Student: The surface this nanobody covers on its target, a DUF4406 domain-containing protein from Megasphaera, consists of a phenylalanine-rich loop, a strand near the C-terminus and part of a helix.

The target is: MKKKRLFYVSHPYGGNPENEKAVQDIIDEMSGRKLRPNSFIFMPFGDDSKFVSPIHILGSLYDAIPYIDGLDLCLSLLRRCDGIILCGDWQHSRGCMAEYGYAKASGIPVFFFPREA

The starting binder is: QVQLVETGGGLVQTGGSLRLSCKASGRTLIILTAGWFRQAPGKERDFVAKISWSGGRTTYADSVKGRFTISRDNASNMVYLLMNNLKPEDTAVYYCAALILLRNSGGDYSLGIYWGQGTQVTVSS

Computed backbone of the complex, before any changes:
């Protein structure tokens, strides 16, 4: 059987519903669940690829635990992923920068997602 | 630098066929998702077809389903559009576009969207 790949989607969140929607749209498009006529993000890593984000881990816990504990949970998931995909305005998010640094230090492949025009 | 180049356009009679080709060239690259778009004079650019990296998933605009076939050859970095049963309304400039994976000098990867310059397809009555 082919090995299934799991990619960590790193996107600024900050508890903002608009970021949550942006991440879900990216994941749906990359998974092939949504088609956008003008987008080429459609299934870029093959049919067996799966995608997760901090929103999938934290969900209702975001405001319920200290930030550093939430980050630790997210890094634990990232450790198990085959790559990190950096999306949105990630350079100005401390969470995304921490995830980036962890991936670089751990040898996890890093992919920079194109921004929409 | 990365460049997409379309070939295979031309003049064809109604009911005829054409096969468009798109080659990605430049530095070492991998074409991920790829597709074809078209633009008729005075109109906005329309989606025609796209294909996943593996080739296992394809999507077509309703207006071309059953007549057009997108395919790819990853070994040669080529993407194709076979157009059968062409109609005058298919007349347009056809553009190849792709999400392309590049390896950066630091060992990371960049994903970028690239467009070709287009090839004219004219279907006469």

How should I read the comparisons?

Tutor: The structures and the effects of every edit are computed, with outcomes inferred from predicted interfaces rather than measured. Each mutant is made from the best design so far, the incumbent, and compared with it. Numbering is sequential along each chain and follows no antibody scheme.

Student: Take S52R with Y109D. Binder S52, in CDR2, grazes target F42 and M43. Binder Y109, in CDR3, pairs its backbone with target V110 and F112 and rests against F111. Is this mutant predicted to bind less well than the start?

Tutor: Yes, far less well, and it has no reliable docking position. Losing the aromatic ring or crowding CDR2 with arginine could be responsible; the effects cannot be separated.

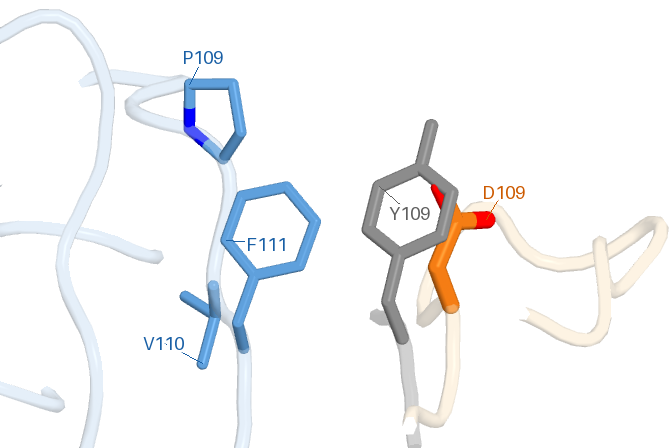
Binder edit Y109D, with the old side chain gray, the new one orange and target P109, V110 and F111 blue. Here and below, any dashes link polar atoms that lie close in one sampled model; a bond that most other predictions lack is treated as absent in the text.

Student: Now K50S with Y109R, replacing the same tyrosine. Binder K50, in CDR2, hydrogen-bonds to the backbone of target R36 and S39 and touches F42. Which is expected to bind more tightly, mutant or incumbent?

Tutor: The incumbent, by far. The mutant cannot be placed with confidence. Serine is probably too short for lysine's bonds, and arginine may suit target F111 poorly.

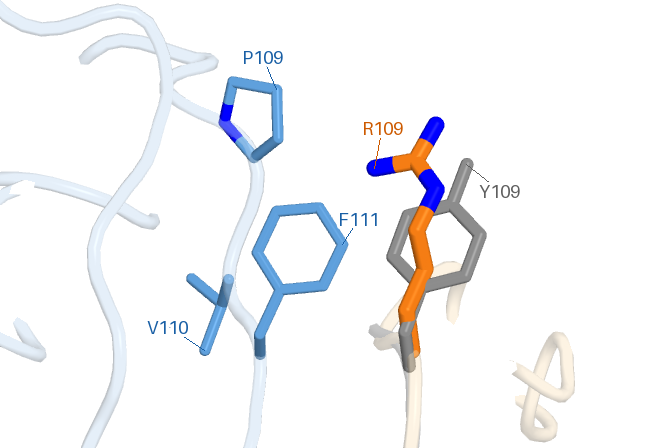
Binder edit Y109R beside target P109, V110 and F111.

Student: S110D changes a CDR3 serine that only brushes target F112. Should it count as a downgrade?

Tutor: No, it is a predicted upgrade, and S110D is carried forward. Aspartate also just brushes that residue, so the contacts leave the gain unexplained.

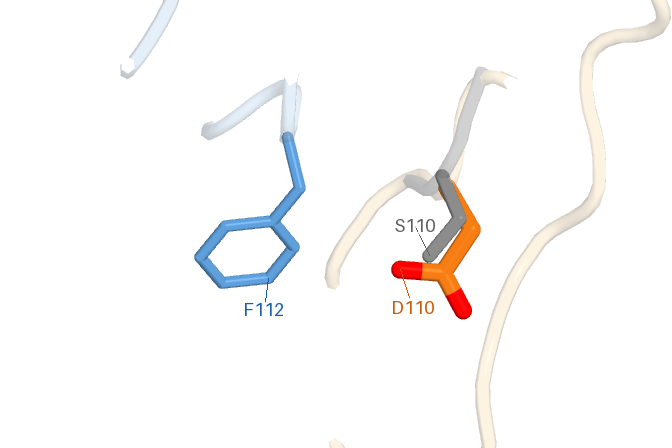
Binder edit S110D near target F112.

Student: In this incumbent, L99 of CDR3 lies against target P44 and P114. Does L99I enhance predicted binding?

Tutor: No, it reduces it sharply. Isoleucine meets target F40 and I41 instead, and binder W115 loses its contact with F40. Branching closer to the backbone may disturb the fit, even with hydrophobicity preserved.

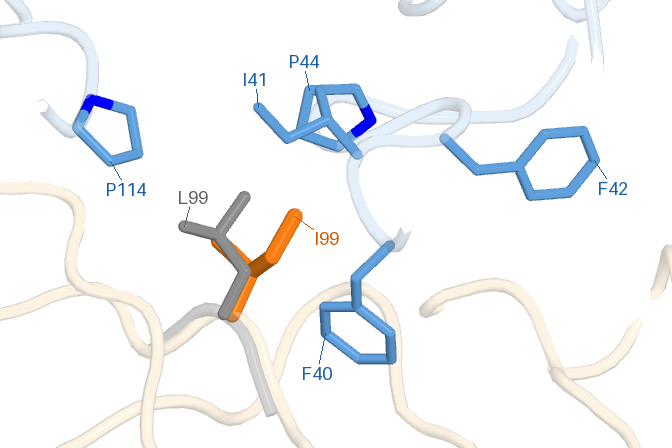
Binder edit L99I among target F40, I41, P44 and P114.

Student: Binder D108, in CDR3, forms a salt bridge with K104 on the target's helix and touches target V110 and F112. Is D108P modelled to bind less well?

Tutor: Yes, much less well, with no dependable bound arrangement. Proline removes the charge and restricts the backbone just beside the strand pairing, and either could matter.

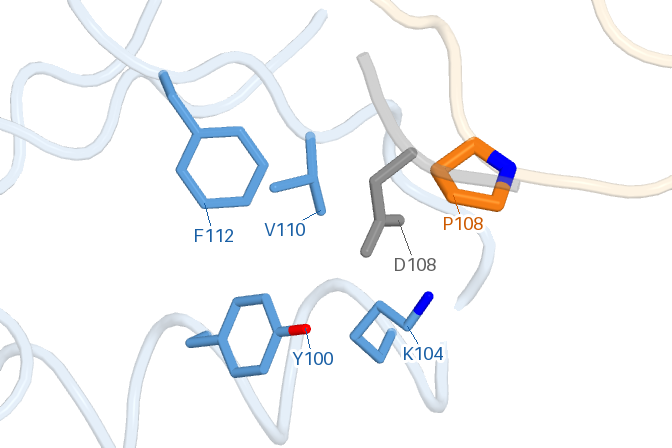
Binder edit D108P with target Y100, K104, V110 and F112.

Student: Consider T33L with R57L. Binder T33, in CDR1, hydrogen-bonds to the backbone of target F40 and F42, while R57 of CDR2 leans on target F42 and M43. Which design has the tighter predicted binding?

Tutor: The incumbent, by a wide margin; the mutant's placement is uncertain. Leucine lacks threonine's hydroxyl for bonding to the loop, a plausible cost, though R57L may contribute.

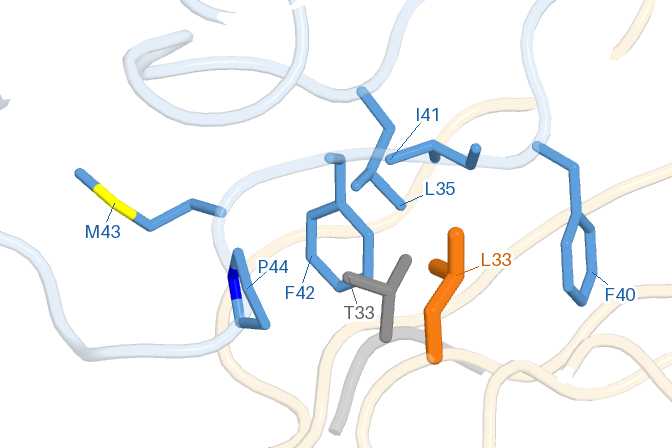
Binder edit T33L by target F40, I41, F42 and M43.

Student: T33M replaces that threonine too, together with G35K at a CDR1 glycine that skims target F40. Is this a downgrade?

Tutor: Yes, a large one in the prediction, which yields no convincing complex. Methionine also lacks the hydroxyl, and lysine may not fit where glycine sits. Neither edit is isolated.

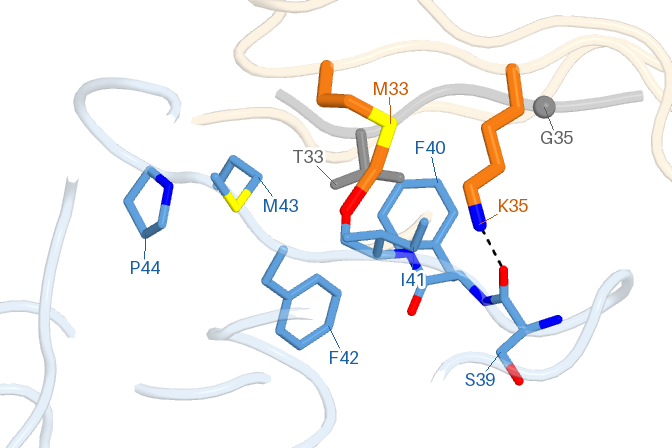
Binder edits T33M and G35K along the target loop from S39 to P44.

Student: D108Y replaces the binder aspartate that pairs with target K104. Does it enhance computed binding?

Tutor: No, it greatly reduces it, leaving no trustworthy pose. Since tyrosine and proline both fare badly, the likeliest shared cause is the loss of a small acidic partner for the lysine.

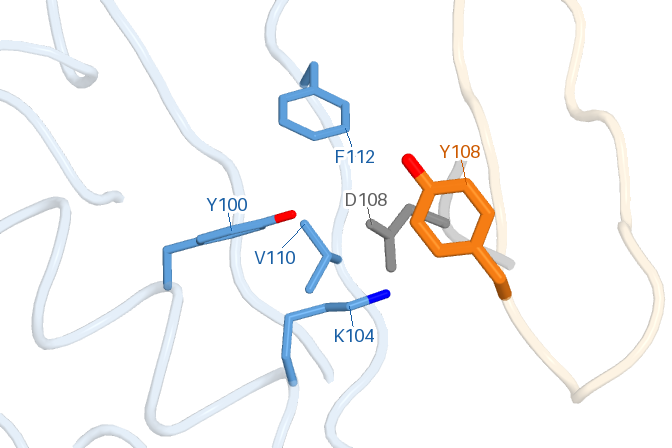
Binder edit D108Y facing target Y100, K104, V110 and F112.

Student: What about S52N with L101M? Binder S52 lightly touches target M43 and D47, and L101 of CDR3 rests on target F111. Is the mutant expected to bind less well?

Tutor: No, it is predicted to bind better, and both edits join S110D. Asparagine packs against target F42 and M43, while methionine keeps the F111 contact. Binder R57 gains a salt bridge with target D47 and binder L111 reaches target F113, though binder W53 leaves target F45. Fuller packing along the loop may help, but neither edit can take sole credit.

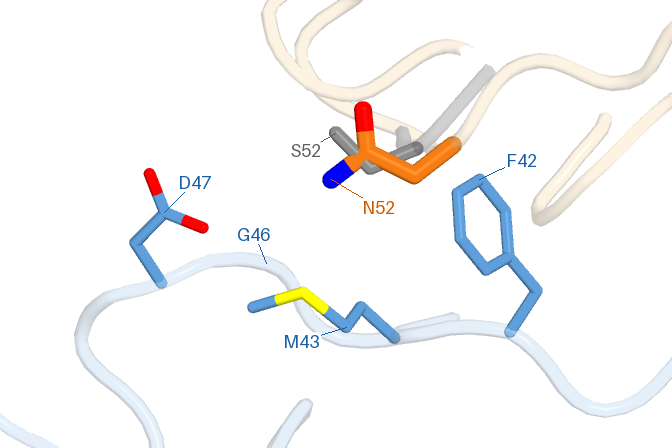
Binder edit S52N near target F42, M43, G46 and D47.

Student: Binder L99 now contacts target F40, P44 and P114. Between L99Y and the incumbent, which should bind more tightly?

Tutor: The prediction strongly favors the incumbent. Tyrosine keeps those contacts and adds target F42, but binder T33 and K50 lose hydrogen bonds to target F40 and R36 respectively, and framework F47 leaves target P37. The larger ring probably pushes the loop out of position.

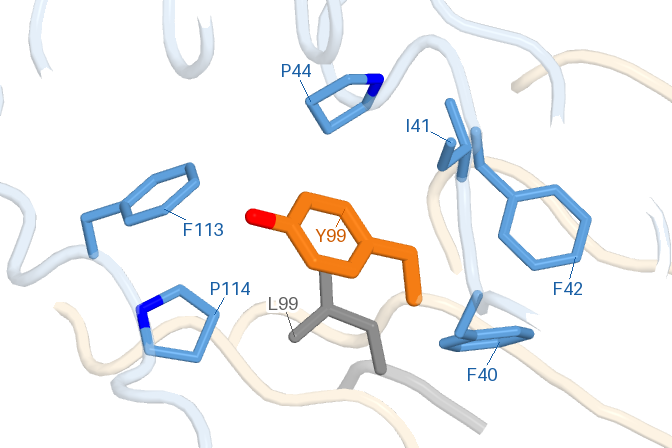
Binder edit L99Y among target F40, F42, P44 and P114.

Student: Y109F removes the hydroxyl from the binder tyrosine lying against target F111. Would you call it a downgrade?

Tutor: No, essentially a lateral move as modelled, so the incumbent stays. Ring packing and backbone pairing persist, while binder N52 gains a bond to the backbone of target M43 and binder T59 meets target F42. The hydroxyl appears dispensable.

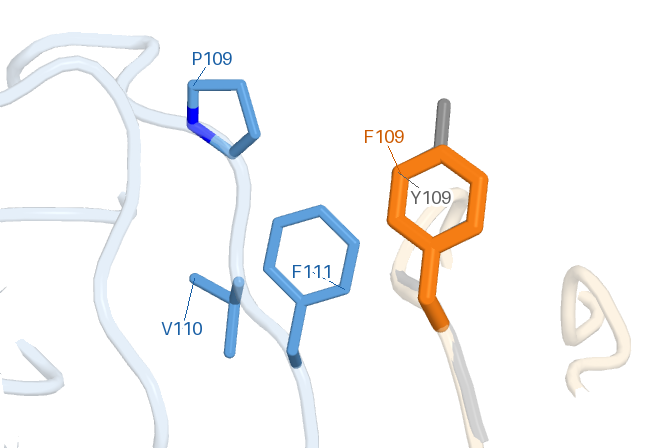
Binder edit Y109F alongside target P109, V110 and F111.

Student: Binder G112, in CDR3, hardly reaches target P114. Does G112L enhance predicted binding?

Tutor: Yes, greatly, and it enters the incumbent. Leucine lies against target R115 and A117. Binder N52 gains bonds to the backbone of target F42 and M43, and binder T59 touches F42. Meanwhile, binder L99 leaves target P44, and binder L111 gives up its backbone bond to target F112 and its contact with F113. A side chain here seems to help CDR3 engage the target's tail, outweighing those losses.

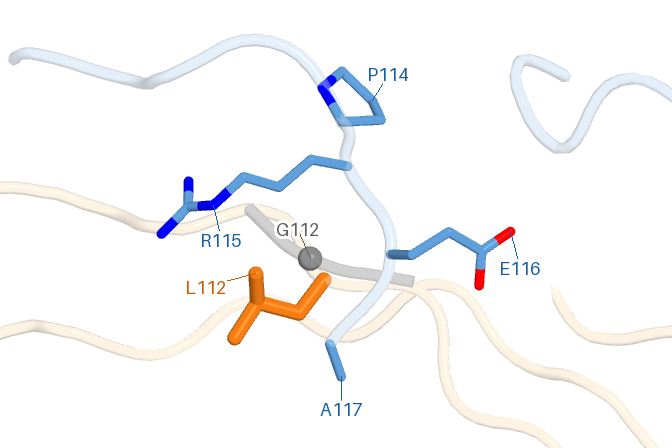
Binder edit G112L beside target P114, R115, E116 and A117.

Student: Its CDR3 neighbor L111 now touches target P114 and shares a backbone hydrogen bond with target R115. Is L111P predicted to bind less well?

Tutor: Yes, far less well. Proline keeps both interactions and adds target F112, so its own contacts don't explain the drop. Elsewhere, despite some new contacts, binder K50 loses its bond to target R36, and binder N52 and T59 lose interactions with target F42. A stiffer CDR3 might shift how the whole binder sits.

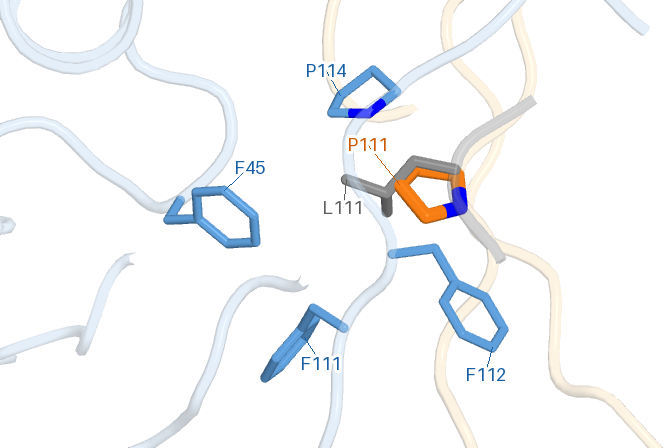
Binder edit L111P with target F45, F111, F112 and P114.

Student: Take L99I with G106R, both in CDR3. Here L99 rests on target P114, and the backbone of G106 hydrogen-bonds to target K104. Which is modelled to bind more tightly, mutant or incumbent?

Tutor: The incumbent. Arginine keeps the backbone bond, but isoleucine only grazes target P44. Framework contacts rearrange, and binder K50 loses its bonds to target R36 and S39. L99I is the natural suspect, given its earlier result, although G106R's own effect is unknown.

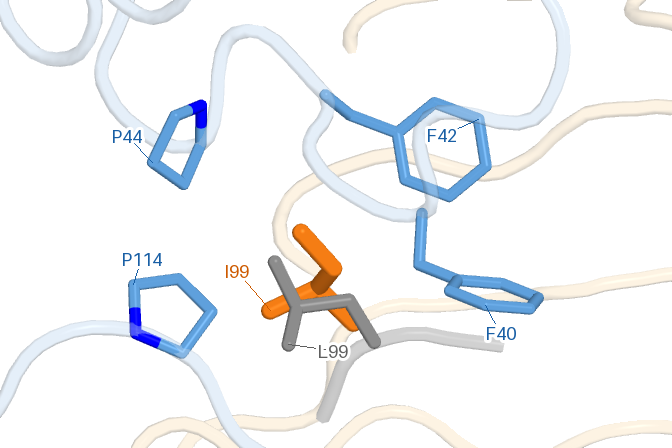
Binder edit L99I near target F40, F42, P44 and P114.

Student: Now L29F with D110N. Binder L29, in CDR1, has no consistent target contact, while binder D110 by now forms a salt bridge with target R115. Is this a downgrade?

Tutor: Yes, a predicted downgrade. Phenylalanine finds no steady partner either, and asparagine merely brushes target F112 and R115. Binder N52 loses its bond to target F42, though framework F37 gains contact with target N38. The missing salt bridge is a likely cause, but L29F could act indirectly.

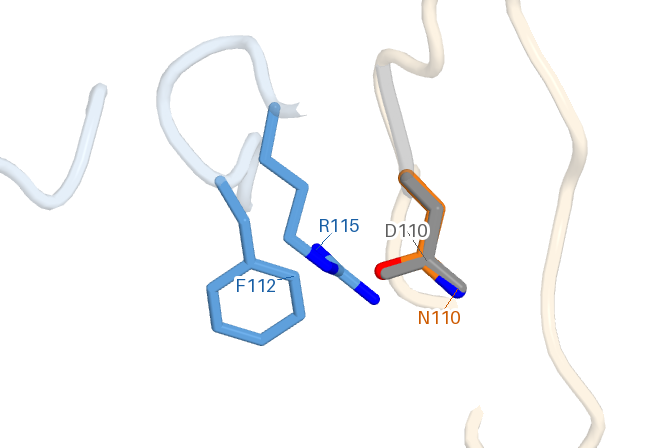
Binder edit D110N by target F112 and R115.

Student: Binder L112 sits against target R115 and A117. Does L112F enhance expected binding?

Tutor: No, it reduces it. Phenylalanine touches the same residues, while binder T33 gains packing against target F40 and binder R57 loses target M43. The contacts offer no clear explanation; perhaps leucine fits the tail more easily than a broad ring does.

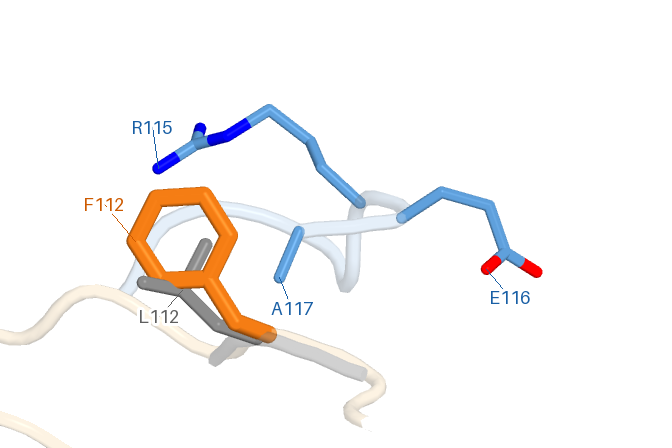
Binder edit L112F next to target R115, E116 and A117.

Student: Which design comes out best overall?

Tutor: The one carrying S52N, L101M, D110 from the S110D edit, and G112L. It is predicted to bind far better than the start, with a confidently modelled interface.

Its sequence is: QVQLVETGGGLVQTGGSLRLSCKASGRTLIILTAGWFRQAPGKERDFVAKINWSGGRTTYADSVKGRFTISRDNASNMVYLLMNNLKPEDTAVYYCAALIMLRNSGGDYDLLIYWGQGTQVTVSS

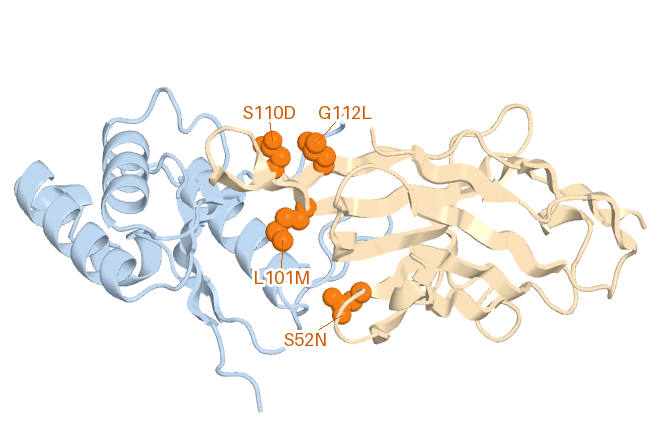
The whole final complex, with the target pale blue, the binder pale orange and the side chains that differ from the start as orange spheres.

Student: So what does this target want from a binder?

Tutor: The predictions favor a CDR3 that follows the target's strand and tail with backbone hydrogen bonds. They favor acidic binder residues at 108 and probably 110, facing target K104 and R115. Against target F111, tyrosine or phenylalanine serves at binder 109, with methionine at 101 in the best design. Leucine is preferred at binder 99, against target P114, and at binder 112, against target R115 and A117.

The target's loop offers both nonpolar side chains and exposed backbone. In the favored design, binder F37, A97 and W115 cover target F40, while binder K50 and N52 hydrogen-bond to the loop's backbone and binder T33 lies against target F42. The evidence for those last three positions comes only from paired edits.

The predictions argue against removing the charge at binder 108, putting proline at 111, using isoleucine or tyrosine at 99, or enlarging 112 to phenylalanine. Less directly, they discourage charged residues at binder 109 and bulkier ones at 33 and 35. Throughout, they favor a good fit across the whole interface, since a contact gained at one position can come with hydrogen bonds lost elsewhere.